# A Nanobody Against a Nucleotidyltransferase Domain

One lysine gives this site much of its character. It sits on a strand of the target, beside a helix that carries two acidic residues, and it offers a binder a positive charge to answer. The target is a polymerase nucleotidyl transferase domain-containing protein from Nitrospirota; the binder is a nanobody. Every structure and outcome below is computed, read from a model's own scoring of the interface, and none is measured.

Target sequence: MEVKKTIDIQKLIKICRRHKINFLAIFGSYARGDYSEKSDLDLLIRFSEEVDDEITLLDFVGIEQELSEELQVKVDLLTEDSISPYIKKYIMDDLKVIYNEG

Starting nanobody: QVQLVESGGGLVQPGGSLRLSCAASGINARILTMGWYRQAPGKQRELVARSMDSGSTNYADSVKGRFTISRDNDKSTVYLQMNSLKPEDTAVYYCNILYIDYRTGLLELSWGQGTQVTVSS

This is the structural model for those sequences.
């Protein structure tokens, strides 16, 4: 069965900006166009320096859950500084930057 | 609304060549990725070749060295040059396009209807 799932990019941007995310990109299957109905939406983000030291694990999980609920897809949220050097090139090859304000 | 038109399929002998075309029309969108997939009877649809807006390309191992994907961004068209064709390449070939529609803001994936490629002696 052909997958016809869409992602509301405007809503994604709005939520991310409310949480002071100044860099947002998509990678993985949604960036490559080979996703299925079970695929996660993989996002790479960076928080503004203003709030970066204040973000807790609970805050981070809360943002991930909000995005998942509002976009109706399981969101997998990664920060730029959490990627291992070994996979960074592969993520960057797929990367589709939505916005970058930093 | 994006519409995809595939062409160039047909019947060819082993060792022959075909060039598939997929033209996208009605685009008012940021195109992220264009690709070719194939599905043989009784098998799952599989990636053949992918062209990303970064310039990166990906190929299935079974077609490396024989198939070449290319794209014409001005015409929103993707091509698949298929050389040294084998009976195992027989399948319906589909193009797809991943894009963000400027009007709706939605990330969408559209598929063509497919074109038959048959490699038989």
């Amino acid at each position: 069965m052909e997958v016809k799932k869409t992602i509301d990019i405007q809503k994604l941007i709005k939520i991310c900006r409310r949480h002071k995310i100044n860099f947002l990109a998509i990678f993985g299957s949604y960036a490559r166009g080979d996703y299925s109905e079970k695929s996660d939406l993989d996002l790479l983000i960076r928080f503004s320096e203003e709030v970066d030291d204040e973000i807790t694990l609970l805050d981070f999980v809360g943002i991930e859950q909000e995005l998942s609920e509002e976009l109706q897809v399981k969101v997998d949220l990664l920060t730029e500084d959490s990627i291992s050097p070994y996979i960074k090139k592969y993520i960057m090859d797929d990367l589709k930057v939505i916005y970058n304000e930093g | 609304q994006v519409q995809l038109v595939e062409s160039g399929g047909g019947l060819v002998q082993p060792g022959g060549s075909l060039r598939l075309s997929c033209a996208a029309s009605g685009i008012n969108a940021r195109i992220l990725t264009m690709g070719w997939y194939r599905q043989a009877p009784g098998k799952q649809r599989e990636l053949v070749a992918r062209s990303m807006d970064s310039g990166s390309t990906n190929y299935a191992d079974s077609v490396k060295g024989r198939f070449t994907i290319s794209r014409d961004n001005d015409k929103s068209t993707v091509y698949l040059q298929m050389n040294s064709l084998k009976p195992e390449d027989t399948a319906v070939y589909y193009c797809n396009i991943l894009y963000i529609d400027y009007r709706t803001g939605l990330l969408e994936l559209s598929w063509g209807q497919g074109t038959q490629v048959t490699v038989s002696s």

Residues are numbered sequentially along each chain shown, not by an antibody scheme. The lysine is target K96. In the starting design, binder L32 in CDR1 and D53 in CDR2 meet it, and D53 forms a salt bridge with it. Binder R50, also in CDR2, pairs with target D34 while lying close to the like-charged R32. CDR3 runs along target residues T6 to I9 and reaches A31, G33 and Y35. Each question below changes the running best, which is at first the starting design.

## R30N, L98K, L106Y

Binder R30 in CDR1 hydrogen-bonds to the backbone of target V97. In CDR3, L98 rests on A31 and G33, and L106 on D8. What happens when they become asparagine, lysine and tyrosine?

Prediction: the design ranks far lower, and the running best stands. The model finds no placement it trusts, so there are no new contacts to read. One possible reason is that K98 brings a positive charge near target R32.

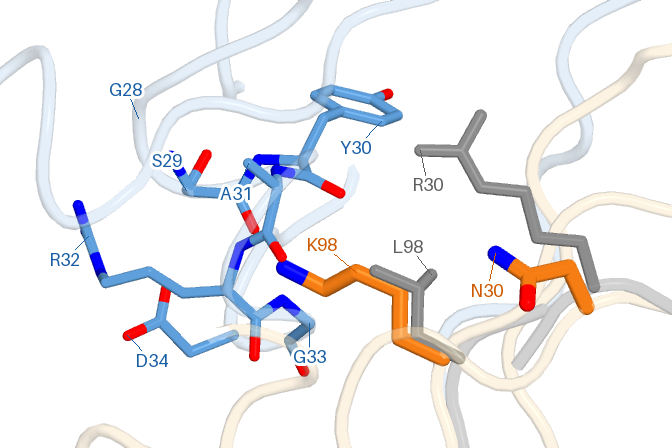
Old side chains in gray, new ones in orange and target residues in blue: L98K and R30N near target Y30 to D34, with the variant laid onto the earlier design's pose. Dashes in these pictures mark polar contacts in a single prediction; a bond that most other predictions lack is treated as absent in the text.

## L98G, G105D, L106I

All three mutations are in CDR3. L98 touches target A31 and G33, L106 touches D8, and G105 pairs with I9, backbone to backbone. Does the loop tolerate glycine, aspartate and isoleucine here?

Prediction: a large loss in predicted affinity, so nothing is carried forward. The binding position is again uncertain. Glycine has no side chain to replace leucine's apolar contact at 98, which may contribute.

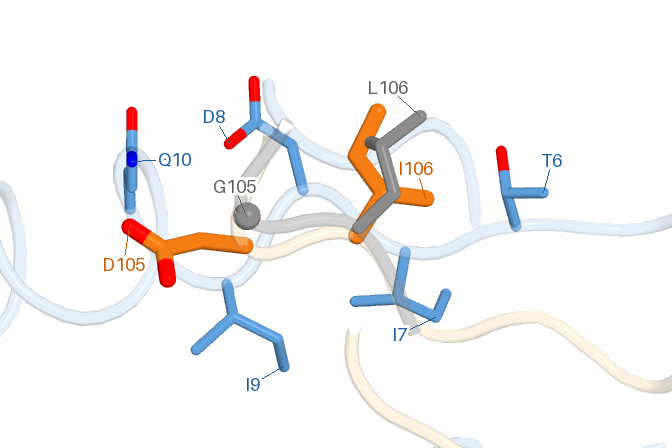
G105D and L106I near target T6, I7, D8, I9 and Q10, with the variant laid onto the earlier design's pose.

## R30Y, D53G, G105L

R30 bonds to the backbone of target V97, D53 holds its salt bridge with K96, and G105 keeps its backbone pairing with I9. What if they turn into tyrosine, glycine and leucine?

Prediction: this design scores far below the running best, which is kept. No reliable pose emerges. D53G removes the negative charge facing K96, a likely part of the cost, though the three mutations can't be separated.

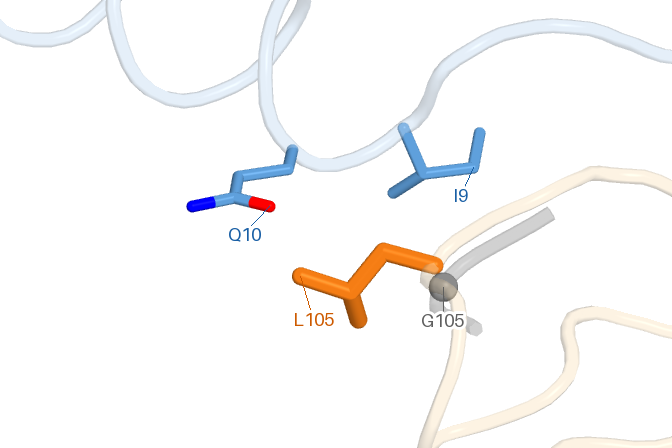
G105L beside target I9 and Q10.

## L32V, T104V, G105A

L32 lies against target K96 and also bonds to it through its own backbone. T104 in CDR3 makes only slight contact with Q10, and G105 pairs with the I9 backbone. Are these three modest changes in size harmless?

Prediction: they are not; the design comes out far behind, and the running best is unchanged. The model can't place the binder with confidence, and the earlier contacts don't explain so large a drop.

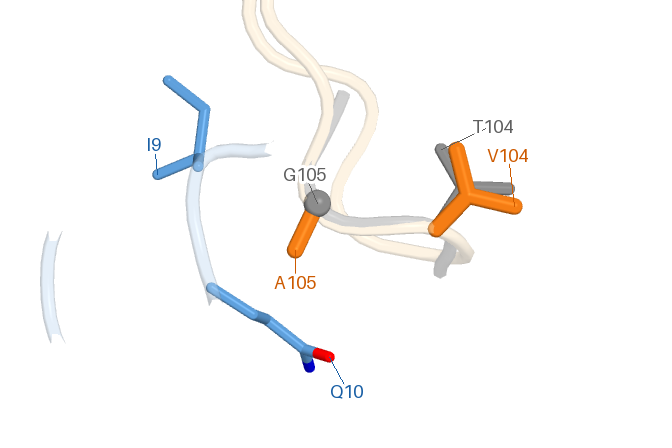
G105A and T104V beside target I9 and Q10.

## T33F, R50V, G105F

T33 in CDR1 hydrogen-bonds to the backbone of target A31 and touches R32. R50 bonds to the backbone of R32 and forms a salt bridge with D34. G105 makes its backbone pair with I9. Can two phenylalanines and a valine take over?

Prediction: predicted affinity decreases sharply, and all three mutations are dropped. The pose is not dependable. Valine can't supply the charge that R50 offers D34, which probably hurts.

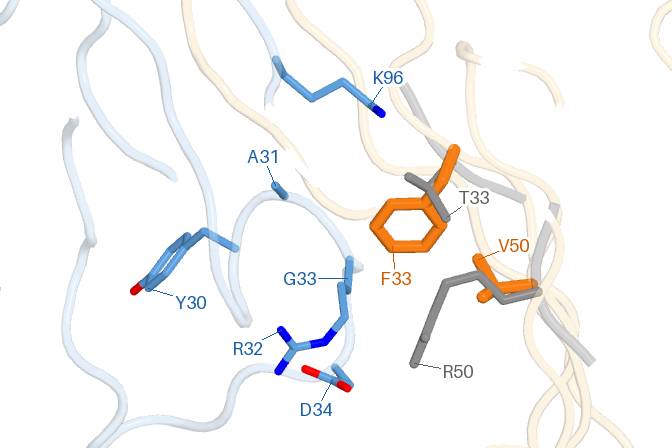
T33F and R50V near target Y30, A31, R32, G33, D34 and K96.

## S54A, L98I, T104L

S54 in CDR2 only grazes target D93 and K96, and T104 only grazes Q10. L98 has the fuller contact, with A31 and G33. How much can alanine, isoleucine and leucine matter here?

Prediction: a great deal, since the design ranks far below the running best, which carries on unaltered. The modelled complex is too uncertain to read. Nothing in the old contacts accounts for the size of the loss.

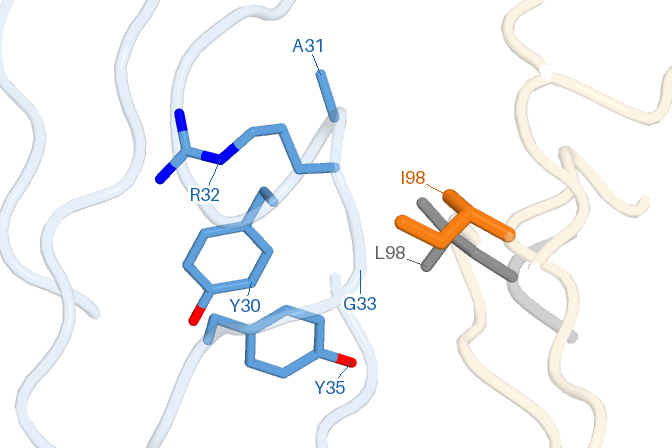
L98I near target Y30, A31, R32, G33 and Y35.

## L107Y

L107 sits in the middle of the CDR3 contact. Its side chain rests on target I7, I9 and Y30, and its backbone pairs with that of I7. Does a tyrosine serve as well?

Prediction: a large predicted loss, this time from a single mutation, so L107 stays. The model has no settled position for the variant. Tyrosine is bulkier than leucine and carries a polar hydroxyl, which may suit this largely apolar spot poorly.

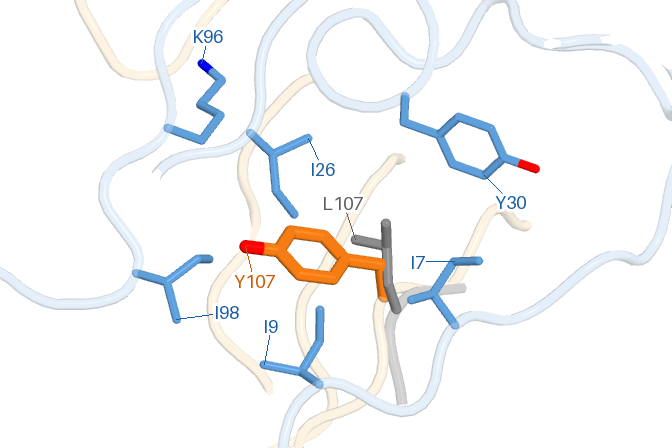
L107Y near target I7, I9, I26, Y30, K96 and I98, with the variant laid onto the earlier design's pose.

## L32E, T33I, D53T

L32 and D53 both meet target K96, the first by packing and a backbone hydrogen bond, the second by a salt bridge. T33 bonds to the backbone of A31 and touches R32. Can a glutamate at 32 make up for a neutral threonine at 53, with isoleucine at 33?

Prediction: not here; the design falls far behind, and the running best is retained. No trustworthy pose shows where E32 would go. Losing the charge at D53 is a plausible cause, but not an isolated one.

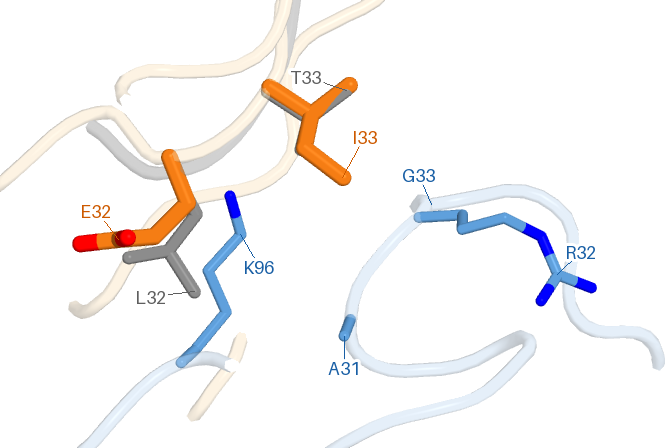
T33I and L32E near target A31, R32, G33 and K96, with the variant laid onto the earlier design's pose.

## M52S, T104V, L109I

M52 in CDR2 makes light contact with target D93, D94 and K96, and T104 does the same with Q10. L109, late in CDR3, lies against G33 and Y35. What do serine, valine and isoleucine do?

Prediction: the design scores far below the running best, and none of the three is adopted. The interface can't be modelled with confidence, and the contacts offer no clear reason.

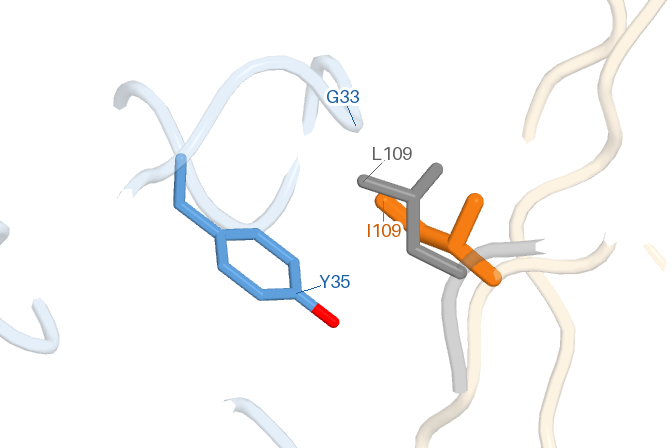
L109I beside target G33 and Y35.

## L98F

L98 rests on target A31 and G33. Would a larger, aromatic side chain at this position, with nothing else changed, hold on better?

Prediction: no; predicted affinity decreases by a large margin, and leucine stays. The variant's position is unclear. Phenylalanine may simply be too bulky for the space beside A31 and G33.

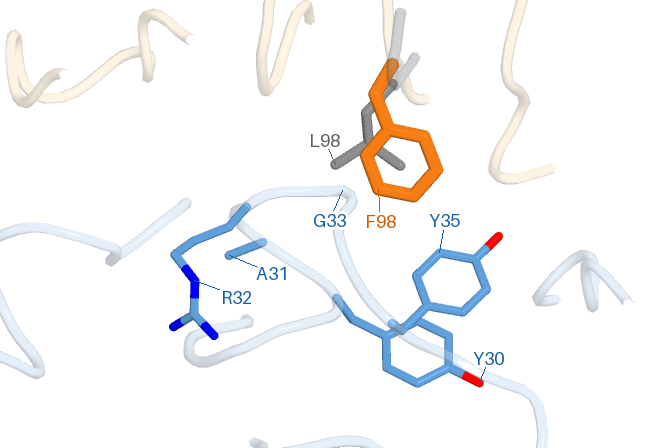
L98F near target Y30, A31, R32, G33 and Y35.

## G105Q

G105 has no side chain, and it meets target I9 through a backbone-to-backbone hydrogen bond. What does a glutamine add or disturb?

Prediction: the design ranks higher, and G105Q joins the running best. The backbone pair with I9 survives, and Q105 now also rests on target Q10. A polar side chain beside another polar one is a reasonable source of the gain.

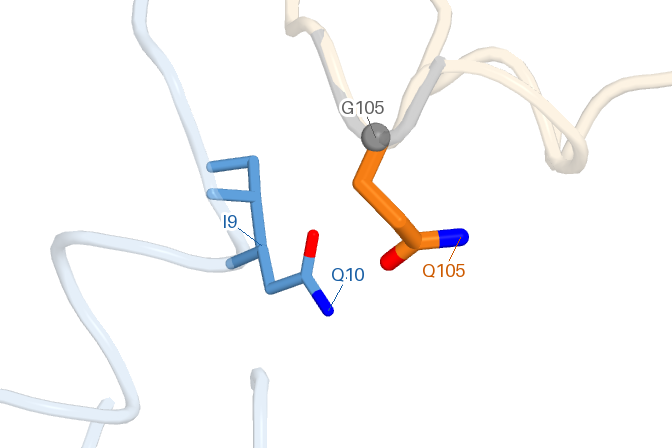
G105Q beside target I9 and Q10.

## T33V, S56R, N58D

T33 bonds to the backbone of target A31 and touches R32. S56 and N58, both in CDR2, have no steady contact with the target. Is valine, arginine and aspartate a useful trade?

Prediction: a predicted gain, and all three mutations are carried forward. V33 keeps its contact with R32 but loses the hydrogen bond to A31, and R50 loses its bond to the R32 backbone. R56 bonds to the D93 backbone, packs against D93 and forms a salt bridge with D94. D58 still touches nothing steadily. The new positive charge among acidic residues probably helps, though the mutations arrive together.

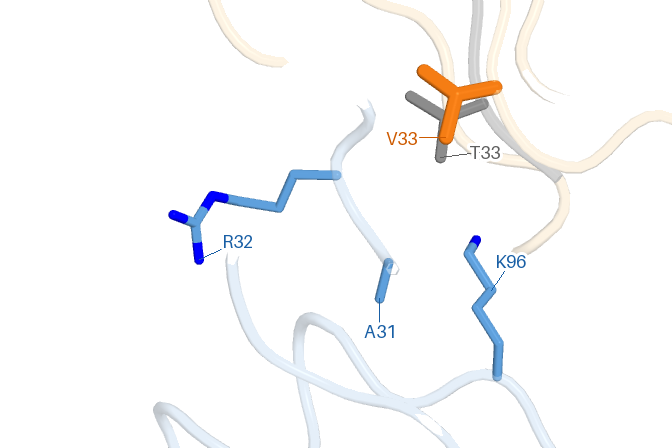
T33V near target A31, R32 and K96.

## R56H, L98T, L106H

R56 now engages target D93 and D94. L98 still lies on A31 and G33, and L106 on D8. Can histidine, threonine and histidine keep these contacts?

Prediction: only in part, and the design ranks far lower, leaving the running best as it was. H56 still touches D93 but loses the hydrogen bond and the salt bridge with D94. T98 keeps G33 and gives up A31. H106 gains a hydrogen bond to T6 and touches I7 and D8. Nearby, L107 trades its packing on I7 for Y35, while L109 leaves G33 and gains a backbone hydrogen bond to Y35. The weaker charge pairing at 56 may outweigh what H106 gains.

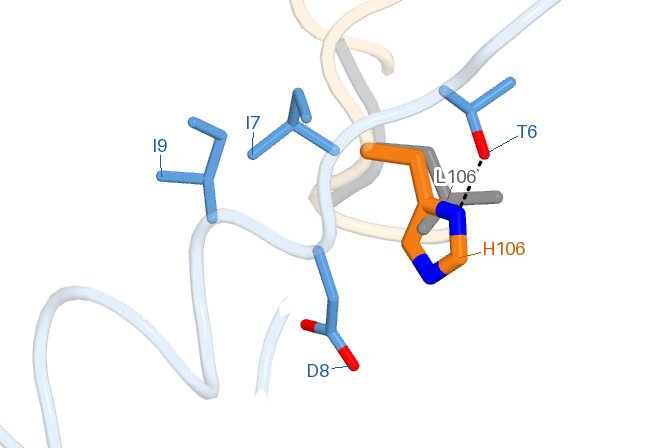
L106H near target T6, I7, D8 and I9.

## D53Y

D53 holds a salt bridge with target K96. Could a tyrosine, large and aromatic, replace that charge by contact alone?

Prediction: the design comes out far behind, and aspartate stays. The model gives no firm pose. Tyrosine is neutral here, so the charge pairing with K96 is no longer available, which is the likeliest cause.

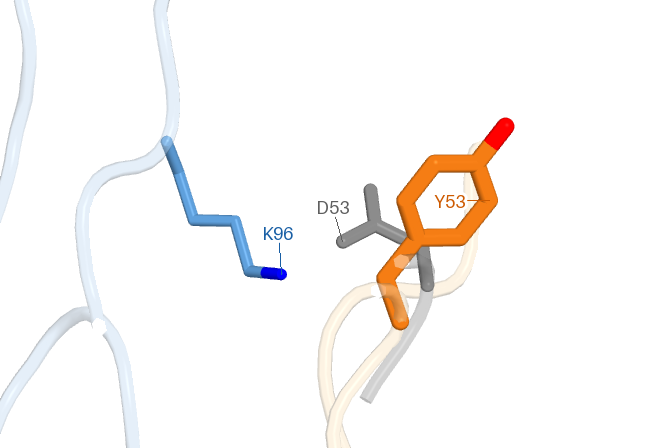
D53Y beside target K96.

## L32F, M52H, L98N

L32 bonds to target K96 through its backbone, M52 packs against R32, and L98 rests on A31 and G33. What do phenylalanine, histidine and asparagine make of the same neighbors?

Prediction: predicted affinity increases, and the running best takes on all three. F32 keeps the backbone bond to K96 and packs on both A31 and K96. H52 hydrogen-bonds to K96. N98 hydrogen-bonds to the backbone of Y30 and still touches G33. R50 also regains its bond to the R32 backbone, L106 now reaches T6, and L107 packs on Y30. More polar contact at 52 and 98 probably contributes, but no single mutation can claim the gain.

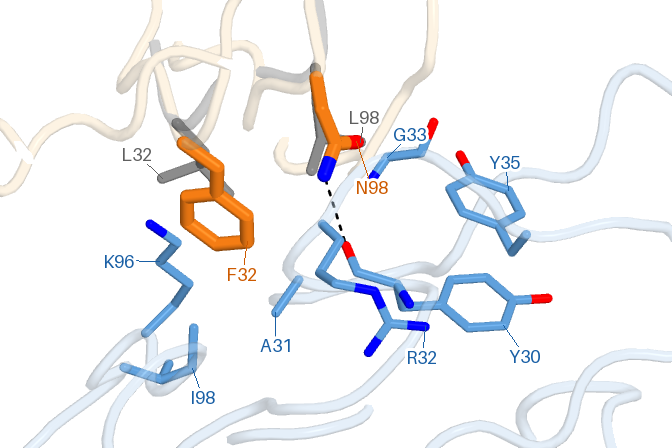
L98N and L32F near target Y30, A31, R32, G33, Y35, K96 and I98.

## R50Q, N98G, E108R

R50 bonds to the R32 backbone and forms a salt bridge with target D34, despite the like charge of R32 nearby. N98 bonds to the Y30 backbone, and E108 in CDR3 rests on T6. Does easing the charge at 50 help, with glycine at 98 and arginine at 108?

Prediction: a large predicted loss, so the mutations are discarded. The whole pose shifts. Q50 bonds to K96 and to the L95 backbone, G98 touches nothing steadily, and R108 has only slight contact with T6. R30 switches its bond from the V97 backbone to that of I98, while F32 leaves A31, loses its backbone bond to K96 and packs on V97 and I98. Neutral Q50 can't replace the salt bridge with D34, a likely part of the cost.

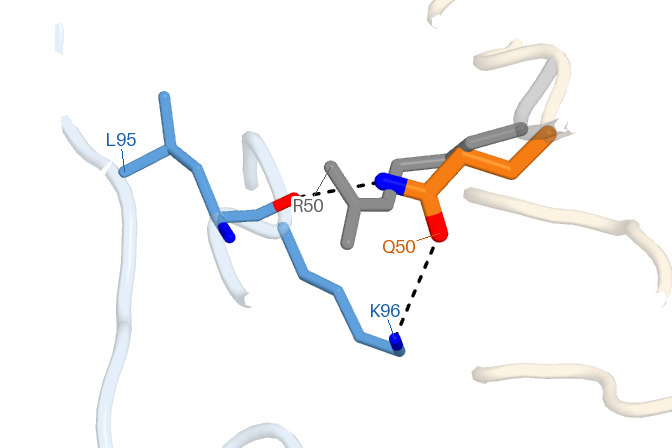
R50Q near target L95 and K96, with the old binder laid onto the new pose.

## Q105K

Q105 keeps the backbone pair with target I9 and rests on Q10. Does it matter if the side chain becomes a charged lysine?

Prediction: hardly; the design scores level with the running best, which keeps glutamine. K105 makes the same contacts, and L109 gains a backbone hydrogen bond to target K4. Both side chains are long and polar, which fits the near tie.

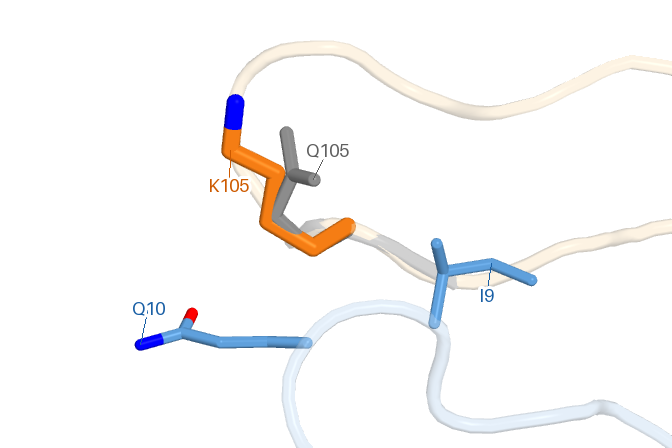
Q105K beside target I9 and Q10.

## R50K, D53L, L106Q

R50 still pairs with target D34, D53 with K96, and L106 touches T6 and D8. Lysine keeps the charge at 50, but leucine removes the one at 53, and glutamine makes 106 polar. Where does the balance fall?

Prediction: far below the running best, which is kept. The model doesn't commit to a binding position. The missing negative charge opposite K96 is the plainest suspect, without proof that it acts alone.

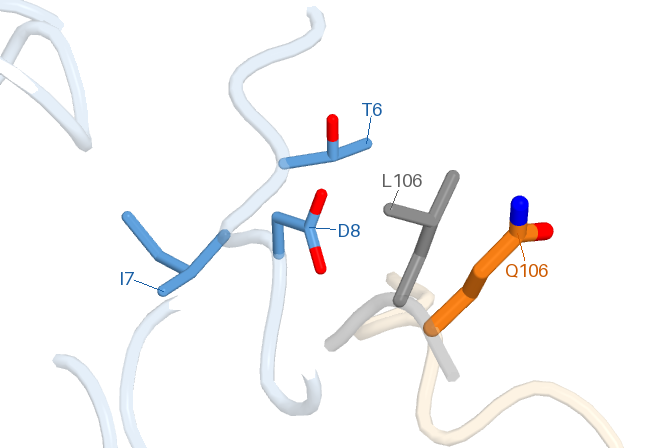
L106Q near target T6, I7 and D8, with the variant laid onto the earlier design's pose.

## D53T

D53 again, and only D53: its contact is the salt bridge with target K96. Is a small polar threonine an acceptable stand-in?

Prediction: the design ranks lower, a plain loss rather than a large one, and aspartate remains. T53 has no steady contact with the target, and F32 loses its backbone hydrogen bond to K96. The lost charge pairing is the likely reason.

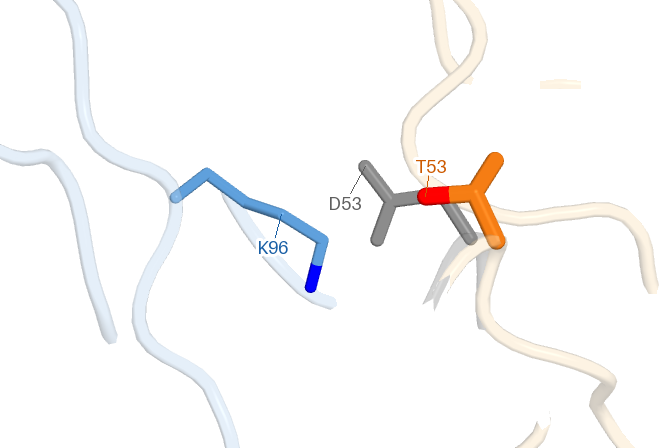
D53T beside target K96.

## The Best Design

The best predicted design is the one that gained L32F, M52H and L98N, on top of G105Q, T33V, S56R and N58D. It ranks far above the starting nanobody, and its modelled interface is confident.

Final nanobody: QVQLVESGGGLVQPGGSLRLSCAASGINARIFVMGWYRQAPGKQRELVARSHDSGRTDYADSVKGRFTISRDNDKSTVYLQMNSLKPEDTAVYYCNINYIDYRTQLLELSWGQGTQVTVSS

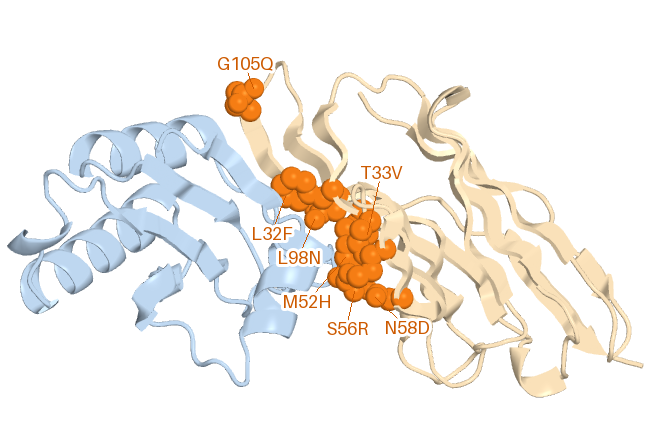
The whole final complex, with the target in pale blue, the binder in pale orange, and the side chains that differ from the start as orange spheres.

## What This Target Wants from a Binder

The predictions favor matching charge first. Target K96 wants a negative side chain at binder position 53: every replacement of D53 falls behind, including tyrosine and threonine tried alone. Target D93 and D94 appear to suit an arginine at 56, and D34 an arginine at 50. Both of these rest on mutations made in company, and even lysine at 50 sits in a losing design.

CDR3 needs leucine at 107, against target I7, I9 and Y30; tyrosine alone is costly there. Leucines at 106 and 109 are also best kept, though their replacements were never tested singly. Position 105 favors a long polar side chain beside target Q10, with glutamine and lysine nearly equal. Position 98 is exacting: asparagine belongs to a winning set, phenylalanine alone loses heavily, and lysine, glycine, isoleucine and threonine appear only in losing sets.

In CDR1, R30 is worth keeping for its bond to the V97 backbone. Phenylalanine at 32 and valine at 33 belong to winning sets, as does histidine at 52 in CDR2, but their separate shares are unknown.

What to avoid, then, is removing the charge that faces K96, adding bulk at 98 or 107, and assuming that a mild swap is safe. Several modest changes lose heavily in combination, for reasons the contacts don't reveal.